# Fitting an antibody to a glutaredoxin domain

How can an antibody cover a surface where nonpolar groups lie among charged side chains and exposed backbone? Burying the former is favorable, but polar groups that lose their water need new partners. This is the problem posed by a site of helices, loops and strands on a glutaredoxin domain-containing protein from Phaeovulum sp.

Target sequence: MATTKIDIYTRPGCGYCVAAKRLLVQHNLPFKEYDLSIPEHADALHQRAPQARTVPQIFVGALHIGGFDNLNQKLSGRQDKPQ

Starting antibody Fv: VH: QVQLPESGPRLVKPSETLSLTCSVSGESISGGEYFWTWIRQHPGKGLEWIGNIFDKSLTSYSPSLKTRLTISIDTSKNQFYLRLNSATAADTAVYYCARESDISRYSGGQGFIFDVWGQGTTVTVSS VL: DIVMTQSPLSLPVTPGEPASISCRSSQSLLTSFGINLLDWYLQKPGQSPQLLIYLASNRFSGVPDRFSGSGSGTYFTLKISRVEAEDVGVYYCMQTRQKLFTFGQGTKVEIK

Here is the predicted structure of the unmutated complex.
Amino acid sequence: MATTKIDIYTRPGCGYCVAAKRLLVQHNLPFKEYDLSIPEHADALHQRAPQARTVPQIFVGALHIGGFDNLNQKLSGRQDKPQ
Amino acid sequence: QVQLPESGPRLVKPSETLSLTCSVSGESISGGEYFWTWIRQHPGKGLEWIGNIFDKSLTSYSPSLKTRLTISIDTSKNQFYLRLNSATAADTAVYYCARESDISRYSGGQGFIFDVWGQGTTVTVSS
Amino acid sequence: DIVMTQSPLSLPVTPGEPASISCRSSQSLLTSFGINLLDWYLQKPGQSPQLLIYLASNRFSGVPDRFSGSGSGTYFTLKISRVEAEDVGVYYCMQTRQKLFTFGQGTKVEIK
């Protein structure tokens, strides 16, 4: 079984990028960070999610989770709490 | 240069609400890369993480305090707050506010540190 | 919850001599990517805590090189190669591996 890989695309100075990384760490979910100030990383994101306009952008394997709100909602639902 | 002075009543009666303010100076609390954190230190005991806030809706609370605890933020005043309802003697402590930073600012690692602390304010819960 | 246990709780030292503090966690702090989510703080008398070591072994900015951290998994050590008078205070380990961050009980270092 291949290990599920988490990719996060970020920019320096992005508060919600920091929040997303903290959420992943708190759930013990290892990830690889791709800084979009590097053109190759920006090109890769564009290929994976041509419609994405914001950071962060999170992927679990090939699945595009979305941004911080999407990640937070997905992880909070795993705790089976009412809300 | 960043400072986090805590303020609020030094004496709180049992069953009343413990309310503290952390005033952030030297940087703007809004739009930053930080989680704003409350940590307390009981007499003769160690440090206890209480909870944090990033924005108005993103909070985390210690499970043992969560039913009584609210942490909130006012970006226009550059402040964040601790409200702990139904205080008991067990809530007697020195309360610190702290800035929680992403380690990636200092290295390529992953994790959180508390790189700036307030001076602490002593709150006694006593009848 | 991850319980952090420090030893010793009190450590009288002679200036110029080495000191060692241990921290044991009830669960592994090592991530699947080989990173230990364990930090060390010092609270000097009358002061707020300050960061010394992050990710088990990295000295924070401005921390003298006489401080070093080591260990992995469930057992970690902070060493002071040559204690100075300004090193007195209470040393805390803290884990950030799980959502509820927890501290050890503290180790009080004082000059004998």
């Amino acid at each position: 079984m291949a290990t599920t890989k988490i990719d996060i695309y970020t920019r320096p100075g992005c508060g919600y990028c920091v929040a997303a990384k903290r959420l992943l760490v708190q759930h013990n979910l290892p990830f690889k960070e791709y800084d979009l100030s590097i053109p190759e990383h920006a090109d890769a994101l564009h290929q994976r999610a041509p419609q994405a306009r914001t950071v962060p952008q999170i992927f679990v394997g090939a699945l595009h989770i979305g941004g911080f709100d999407n990640l937070n909602q997905k992880l909070s639902g795993r705790q089976d709490k009412p809300q | 240069q960043v400072q986090l002075p805590e303020s609020g009543p030094r004496l709180v009666k049992p069953s009343e609400t413990l309310s503290l303010t952390c005033s952030v100076s030297g940087e703007s609390i809004s739009g930053g890369e930080y989680f704003w954190t409350w940590i307390r230190q009981h007499p003769g005991k160690g440090l206890e993480w209480i909870g944090n806030i990033f924005d108005k809706s993103l909070t985390s609370y210690s499970p043992s305090l969560k039913t009584r605890l609210t942490i909130s933020i006012d970006t226009s005043k550059n402040q964040f707050y601790l409200r702990l309802n139904s205080a008991t003697a067990a809530d007697t402590a020195v309360y610190y506010c702290a800035r929680e930073s992403d380690i990636s600012r200092y290295s390529g690692g992953q994790g959180f540190i508390f790189d700036v602390w307030g001076q602490g304010t002593t709150v006694t819960v006593s009848s | 919850d991850i319980v952090m246990t420090q030893s010793p709780l009190s450590l009288p030292v002679t200036p110029g001599e080495p000191a060692s503090i241990s921290c044991r966690s009830s669960q592994s702090l090592l991530t699947s990517f080989g990173i230990n989510l364990l930090d060390w703080y010092l609270q000097k008398p009358g002061q707020s805590p300050q960061l010394l070591i992050y990710l088990a072994s990295n000295r924070f900015s401005g921390v003298p090189d006489r401080f070093s951290g080591s260990g992995s998994g469930t057992y970690f050590t902070l060493k002071i190669s040559r204690v100075e008078a300004e090193d007195v205070g209470v040393y805390y380990c803290m884990q950030t591996r799980q959502k509820l961050f927890t501290f050890g009980q503290g180790t009080k270092v004082e000059i004998k």

All structures and binding effects here are predicted by computation, and none is measured. Residues are numbered sequentially along each chain, without an antibody numbering scheme. Each design is made from, and compared with, the reference: the best design so far, initially the starting antibody.

## CDR-H2 and the helix at Y16

What does heavy-chain F54L do, given that the phenylalanine rests against the target's G15 and Y16? The design ranks far higher and becomes the reference. Leucine keeps both contacts, neighboring heavy-chain D55 now packs against Y16, and light-chain R97 gains a hydrogen bond to the backbone of target V25, although heavy-chain Q110 loses one to that of target F31. A smaller nonpolar side chain probably lets the loop settle better against the helix.

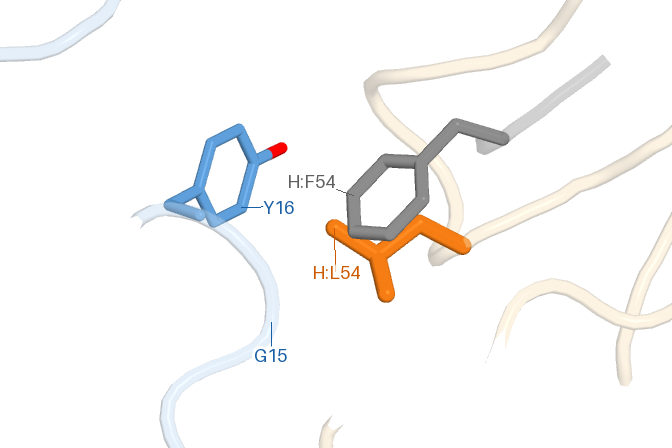
Heavy-chain F54L beside target G15 and Y16, with the old side chain gray, the new one orange and target residues blue. Each close-up shows one of several predicted models, with close polar atoms joined by dashes; only those that persist from model to model count as bonds in the text.

How does heavy-chain G31R/L54F/Y61P fare? G31 grazes target G13, L54 lies against G15 and Y16, and Y61 has no steady contact. The design is far inferior by the score. Positions 31 and 61 gain no contacts, while D55 stops packing on Y16 and heavy-chain E33 loses its hydrogen bond to the G13 backbone. The returning phenylalanine is a likely contributor, given the previous comparison, though the other replacements may share the cost.

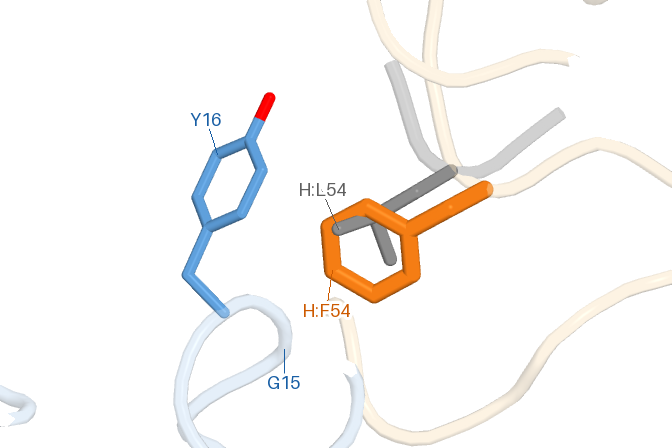
Heavy-chain L54F next to target G15 and Y16.

What follows from heavy-chain L58P, where the leucine touches both target Y16 and F68? This design ranks lower. Proline retains only F68, and L54 and D55 lose their hold on Y16, despite a new hydrogen bond to it from the heavy-chain K56 backbone. Proline's short, constrained ring may reshape the loop.

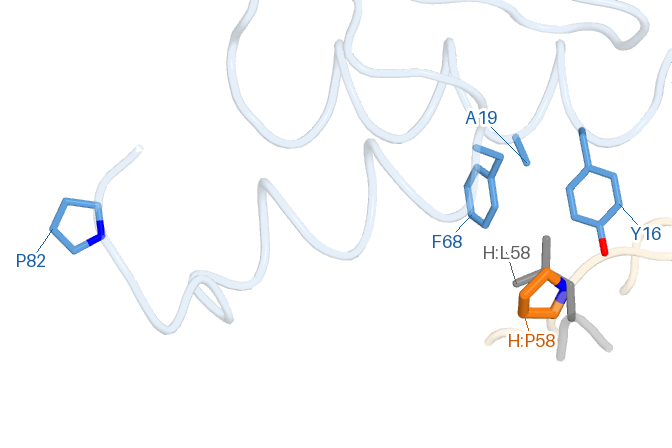
Heavy-chain L58P with target Y16, A19, F68 and P82.

## The CDR3 loops and the flank of the helix

What happens with heavy-chain E100Q/S104M plus light-chain R97G? E100 forms a salt bridge with target R22, S104 brushes K21, and R97 hydrogen-bonds to N28 and the V25 backbone. The result ranks far lower, and no reliable bound arrangement is predicted. Glutamine cannot form the salt bridge and glycine has no side chain to donate hydrogen bonds. Either loss could matter, but neither is separated from the other or from the methionine.

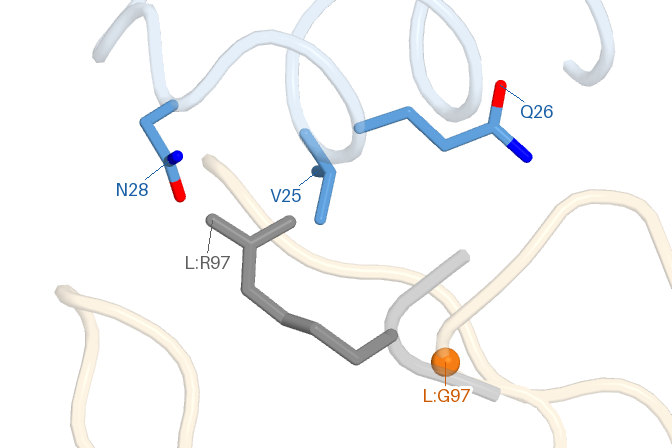
Light-chain R97G near target V25, Q26 and N28.

Does heavy-chain Q110K matter, at a position that leans on target F31? The design ranks about level, so the reference stays. Lysine keeps F31 and also reaches V25, while the light chain gains a contact with target L29 and loses those from S32 to P30 and from R97 to the V25 backbone. The gains and losses may cancel.

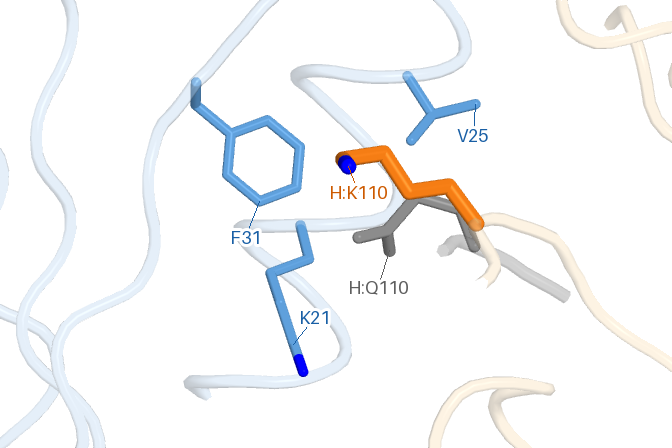
Heavy-chain Q110K alongside target K21, V25 and F31.

## Around the target's Y16, F68 and G15

How does heavy-chain L58E compare with the leucine that spans target Y16 and F68? It is inferior by the score. Glutamate still touches both rings, but it presumably pays to shed water beside them without finding a positive partner. The same contacts can have a different value when their chemistry changes.

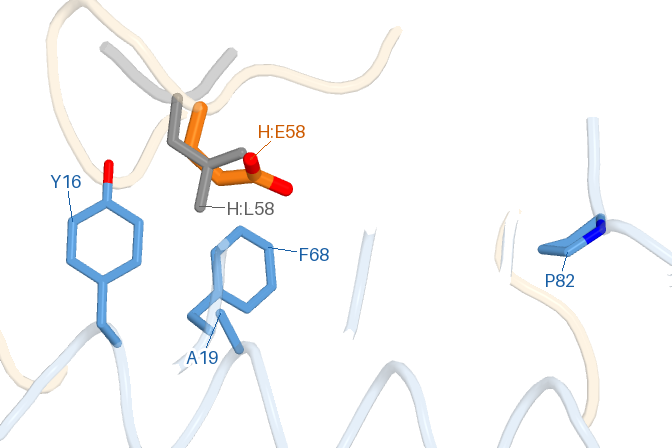
Heavy-chain L58E facing target Y16, A19, F68 and P82.

What comes of heavy-chain E33Y/L58W with light-chain K99Y? Heavy-chain E33 hydrogen-bonds to the target's G13 backbone, L58 meets Y16 and F68, and K99 rests on Q26. The design ranks far lower, and its placement on the target is uncertain. Three large aromatic groups may crowd the interface, but no single one can be blamed.

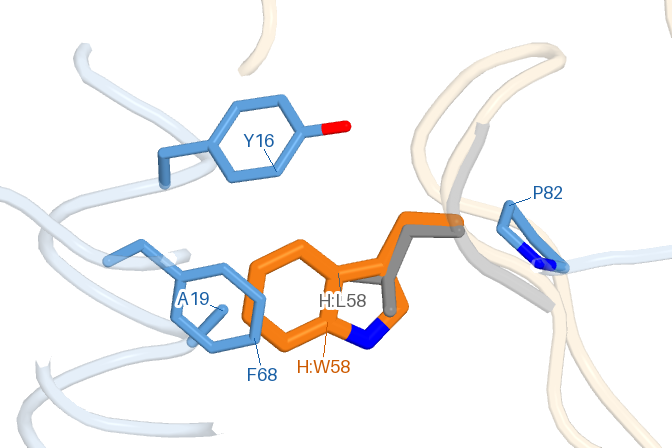
Heavy-chain L58W, laid onto the earlier design's pose, with target Y16, A19, F68 and P82.

What is the effect of heavy-chain L54R on the spot where leucine covers target G15 and Y16? By the score this design is far inferior, and it yields no dependable complex. A long, charged side chain probably fits poorly where a compact nonpolar one lies close to the helix.

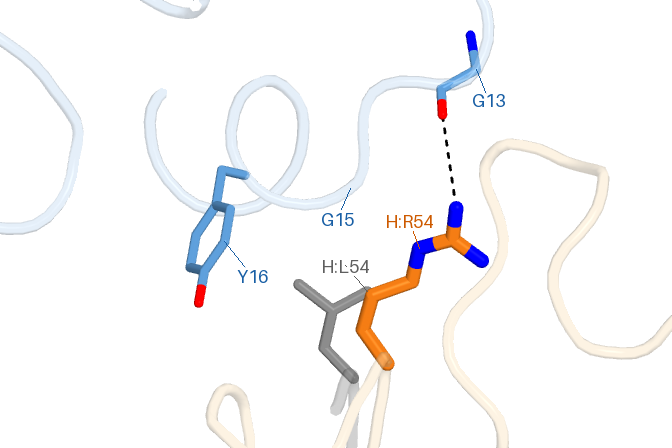
Heavy-chain L54R by target G13, G15 and Y16.

Where does heavy-chain G32S/F35W with light-chain F101Y stand? G32 makes a backbone-to-backbone hydrogen bond with target G15, F35 covers V18, A19 and R22, and F101 lightly touches R22 and Q26. It ranks lower. The tyrosine gains a hydrogen bond to R22, but the bond to G15 disappears and tryptophan keeps only A19. The bulkier ring may displace CDR-H1, although these replacements are not separated here.

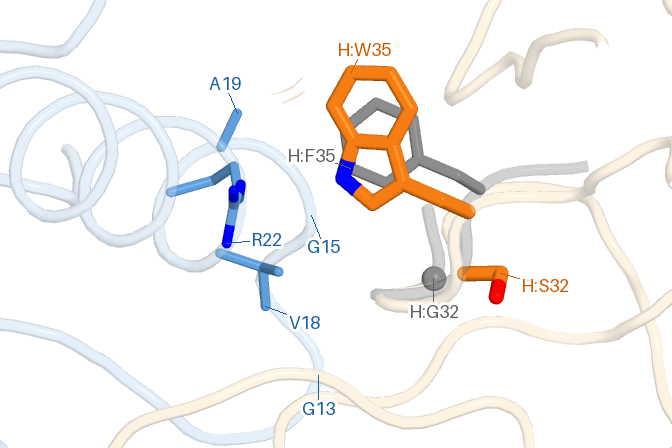
Heavy-chain F35W and G32S with target G13, G15, V18, A19 and R22.

What does heavy-chain L58A make of the leucine's contact with target Y16 and F68? The design ranks far lower, with no trustworthy binding geometry. A methyl group is probably too short to span the two rings. Together with proline and glutamate, this suggests that the position needs both reach and nonpolar character.

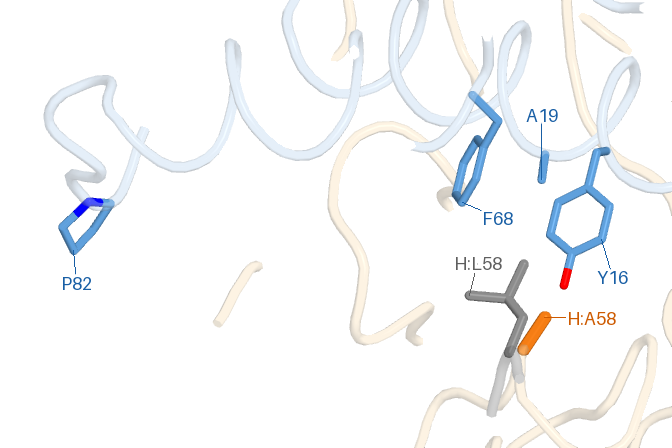
Heavy-chain L58A opposite target Y16, A19, F68 and P82.

How does heavy-chain L54Q perform in place of the leucine on target G15 and Y16? The score marks it as inferior. Glutamine adds a hydrogen bond to the G15 backbone but leaves Y16, and D55 loses both its packing and its hydrogen bond with that tyrosine. One new polar bond apparently does not repay the loss around the ring.

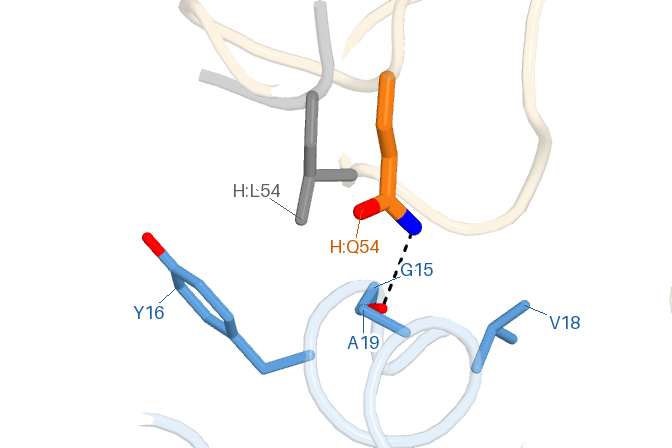
Heavy-chain L54Q near target G15, Y16, V18 and A19.

What about heavy-chain Y61E, where the tyrosine has no lasting contact with the target? The ranking is essentially unchanged, and the replacement is not kept. Glutamate makes no steady contact either, which probably explains why so different a side chain is tolerated.

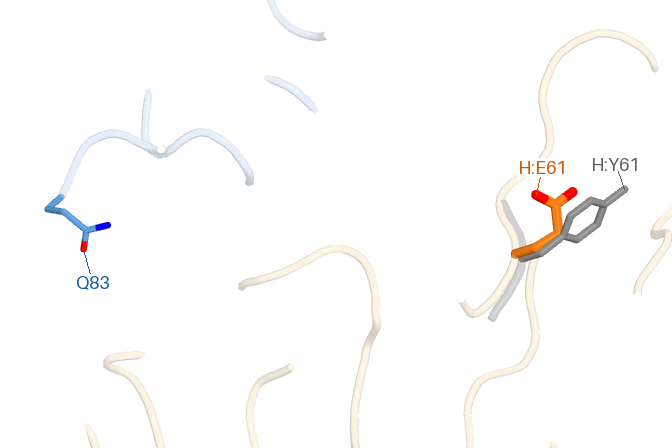
Heavy-chain Y61E and target Q83.

## The edges of the site

What results from heavy-chain S104R with light-chain L37W/K99E? S104 only skims target K21, L37 only skims V25, and K99 lies against Q26. This design is far superior by the score and becomes the reference, carrying all three replacements forward.

Arginine reaches the target's strands, forming salt bridges with target E33 and D35 and hydrogen bonds to T10 and the R11 backbone. Tryptophan packs against V25, and the backbone of light-chain E99 hydrogen-bonds to Q26. These gains appear to outweigh the lost hydrogen bonds from heavy-chain E33 to G13 and from R97 to N28, as well as two like-charge approaches: R104 near target K21, and heavy-chain D102 near target E33. The arginine network is a plausible main cause, but it is never tested alone.

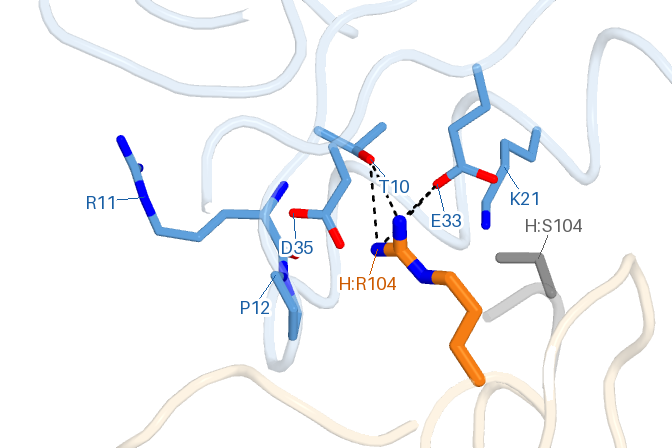
Heavy-chain S104R, with the old binder laid onto the new pose, among target T10, R11, P12, K21, E33 and D35.

What does heavy-chain G32S do by itself, where the glycine backbone bonds to that of target G15? The design ranks about the same, leaving the reference in place. The hydrogen bond survives, as it can when only backbone atoms are involved. This hints that serine was not the main problem in the earlier combination with F35W, though the background now differs.

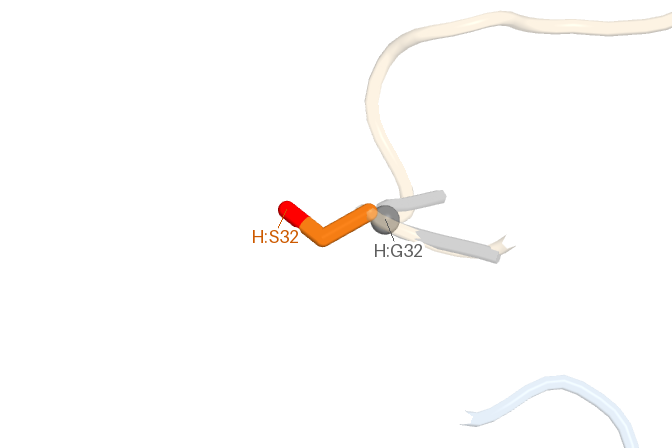
Heavy-chain G32S, with no target residue close enough to be drawn.

How does heavy-chain L54F work together with light-chain F33Y/F101Y? L54 contacts target G15 and Y16, F33 nestles against V25, L29 and P30, and F101 packs on R22. The combination ranks far lower and has no convincing predicted placement. Phenylalanine at position 54 is again a suspect, and a hydroxyl at light-chain position 33 may suit its nonpolar surroundings poorly, but their shares are unknown.

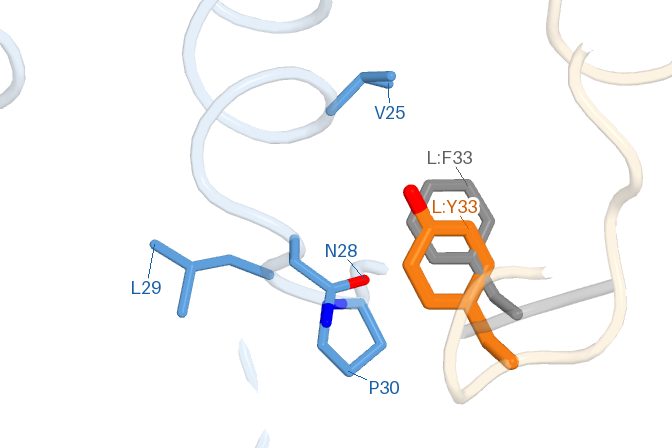
Light-chain F33Y against target V25, N28, L29 and P30.

## The interface as a whole

The best design carries heavy-chain F54L/S104R and light-chain L37W/K99E. It ranks far higher than the starting antibody, and its interface is predicted with confidence.

Final sequence: VH: QVQLPESGPRLVKPSETLSLTCSVSGESISGGEYFWTWIRQHPGKGLEWIGNILDKSLTSYSPSLKTRLTISIDTSKNQFYLRLNSATAADTAVYYCARESDIRRYSGGQGFIFDVWGQGTTVTVSS VL: DIVMTQSPLSLPVTPGEPASISCRSSQSLLTSFGINWLDWYLQKPGQSPQLLIYLASNRFSGVPDRFSGSGSGTYFTLKISRVEAEDVGVYYCMQTRQELFTFGQGTKVEIK

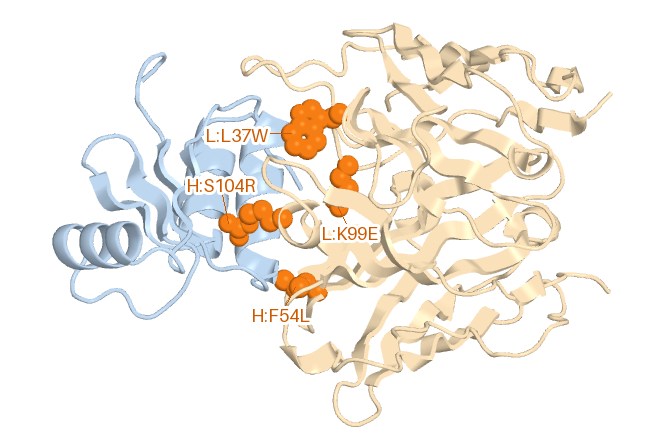
The whole final complex, with the target pale blue, the binder pale orange and side chains that differ from the start shown as orange spheres.

The predictions most clearly favor medium-sized nonpolar side chains over the target's G15, Y16 and F68. Leucine is the best of those tried at heavy-chain positions 54 and 58, with D55 hydrogen-bonding to Y16 between them.

Elsewhere, the favored model pairs charges: heavy-chain E100 with target R22, D102 with K21, and R104 with target E33 and D35. Aromatic side chains cover nonpolar surface, with heavy-chain F35 and F112 along the helix around target V18, and light-chain F33 and W37 around V25. Light-chain R97 bonds to the backbone of V25 and Q26. Support for these positions comes from modelled contacts and combined replacements, so their individual value is less certain.

Heavy-chain positions 32, 61 and 110 tolerate the single replacements tried, without gain. The predictions disfavor phenylalanine, arginine or glutamine at heavy-chain 54, and alanine, proline or glutamate at heavy-chain 58. They also argue against adding several bulky rings around the helix at once, or trading the packing on target Y16 for an extra hydrogen bond.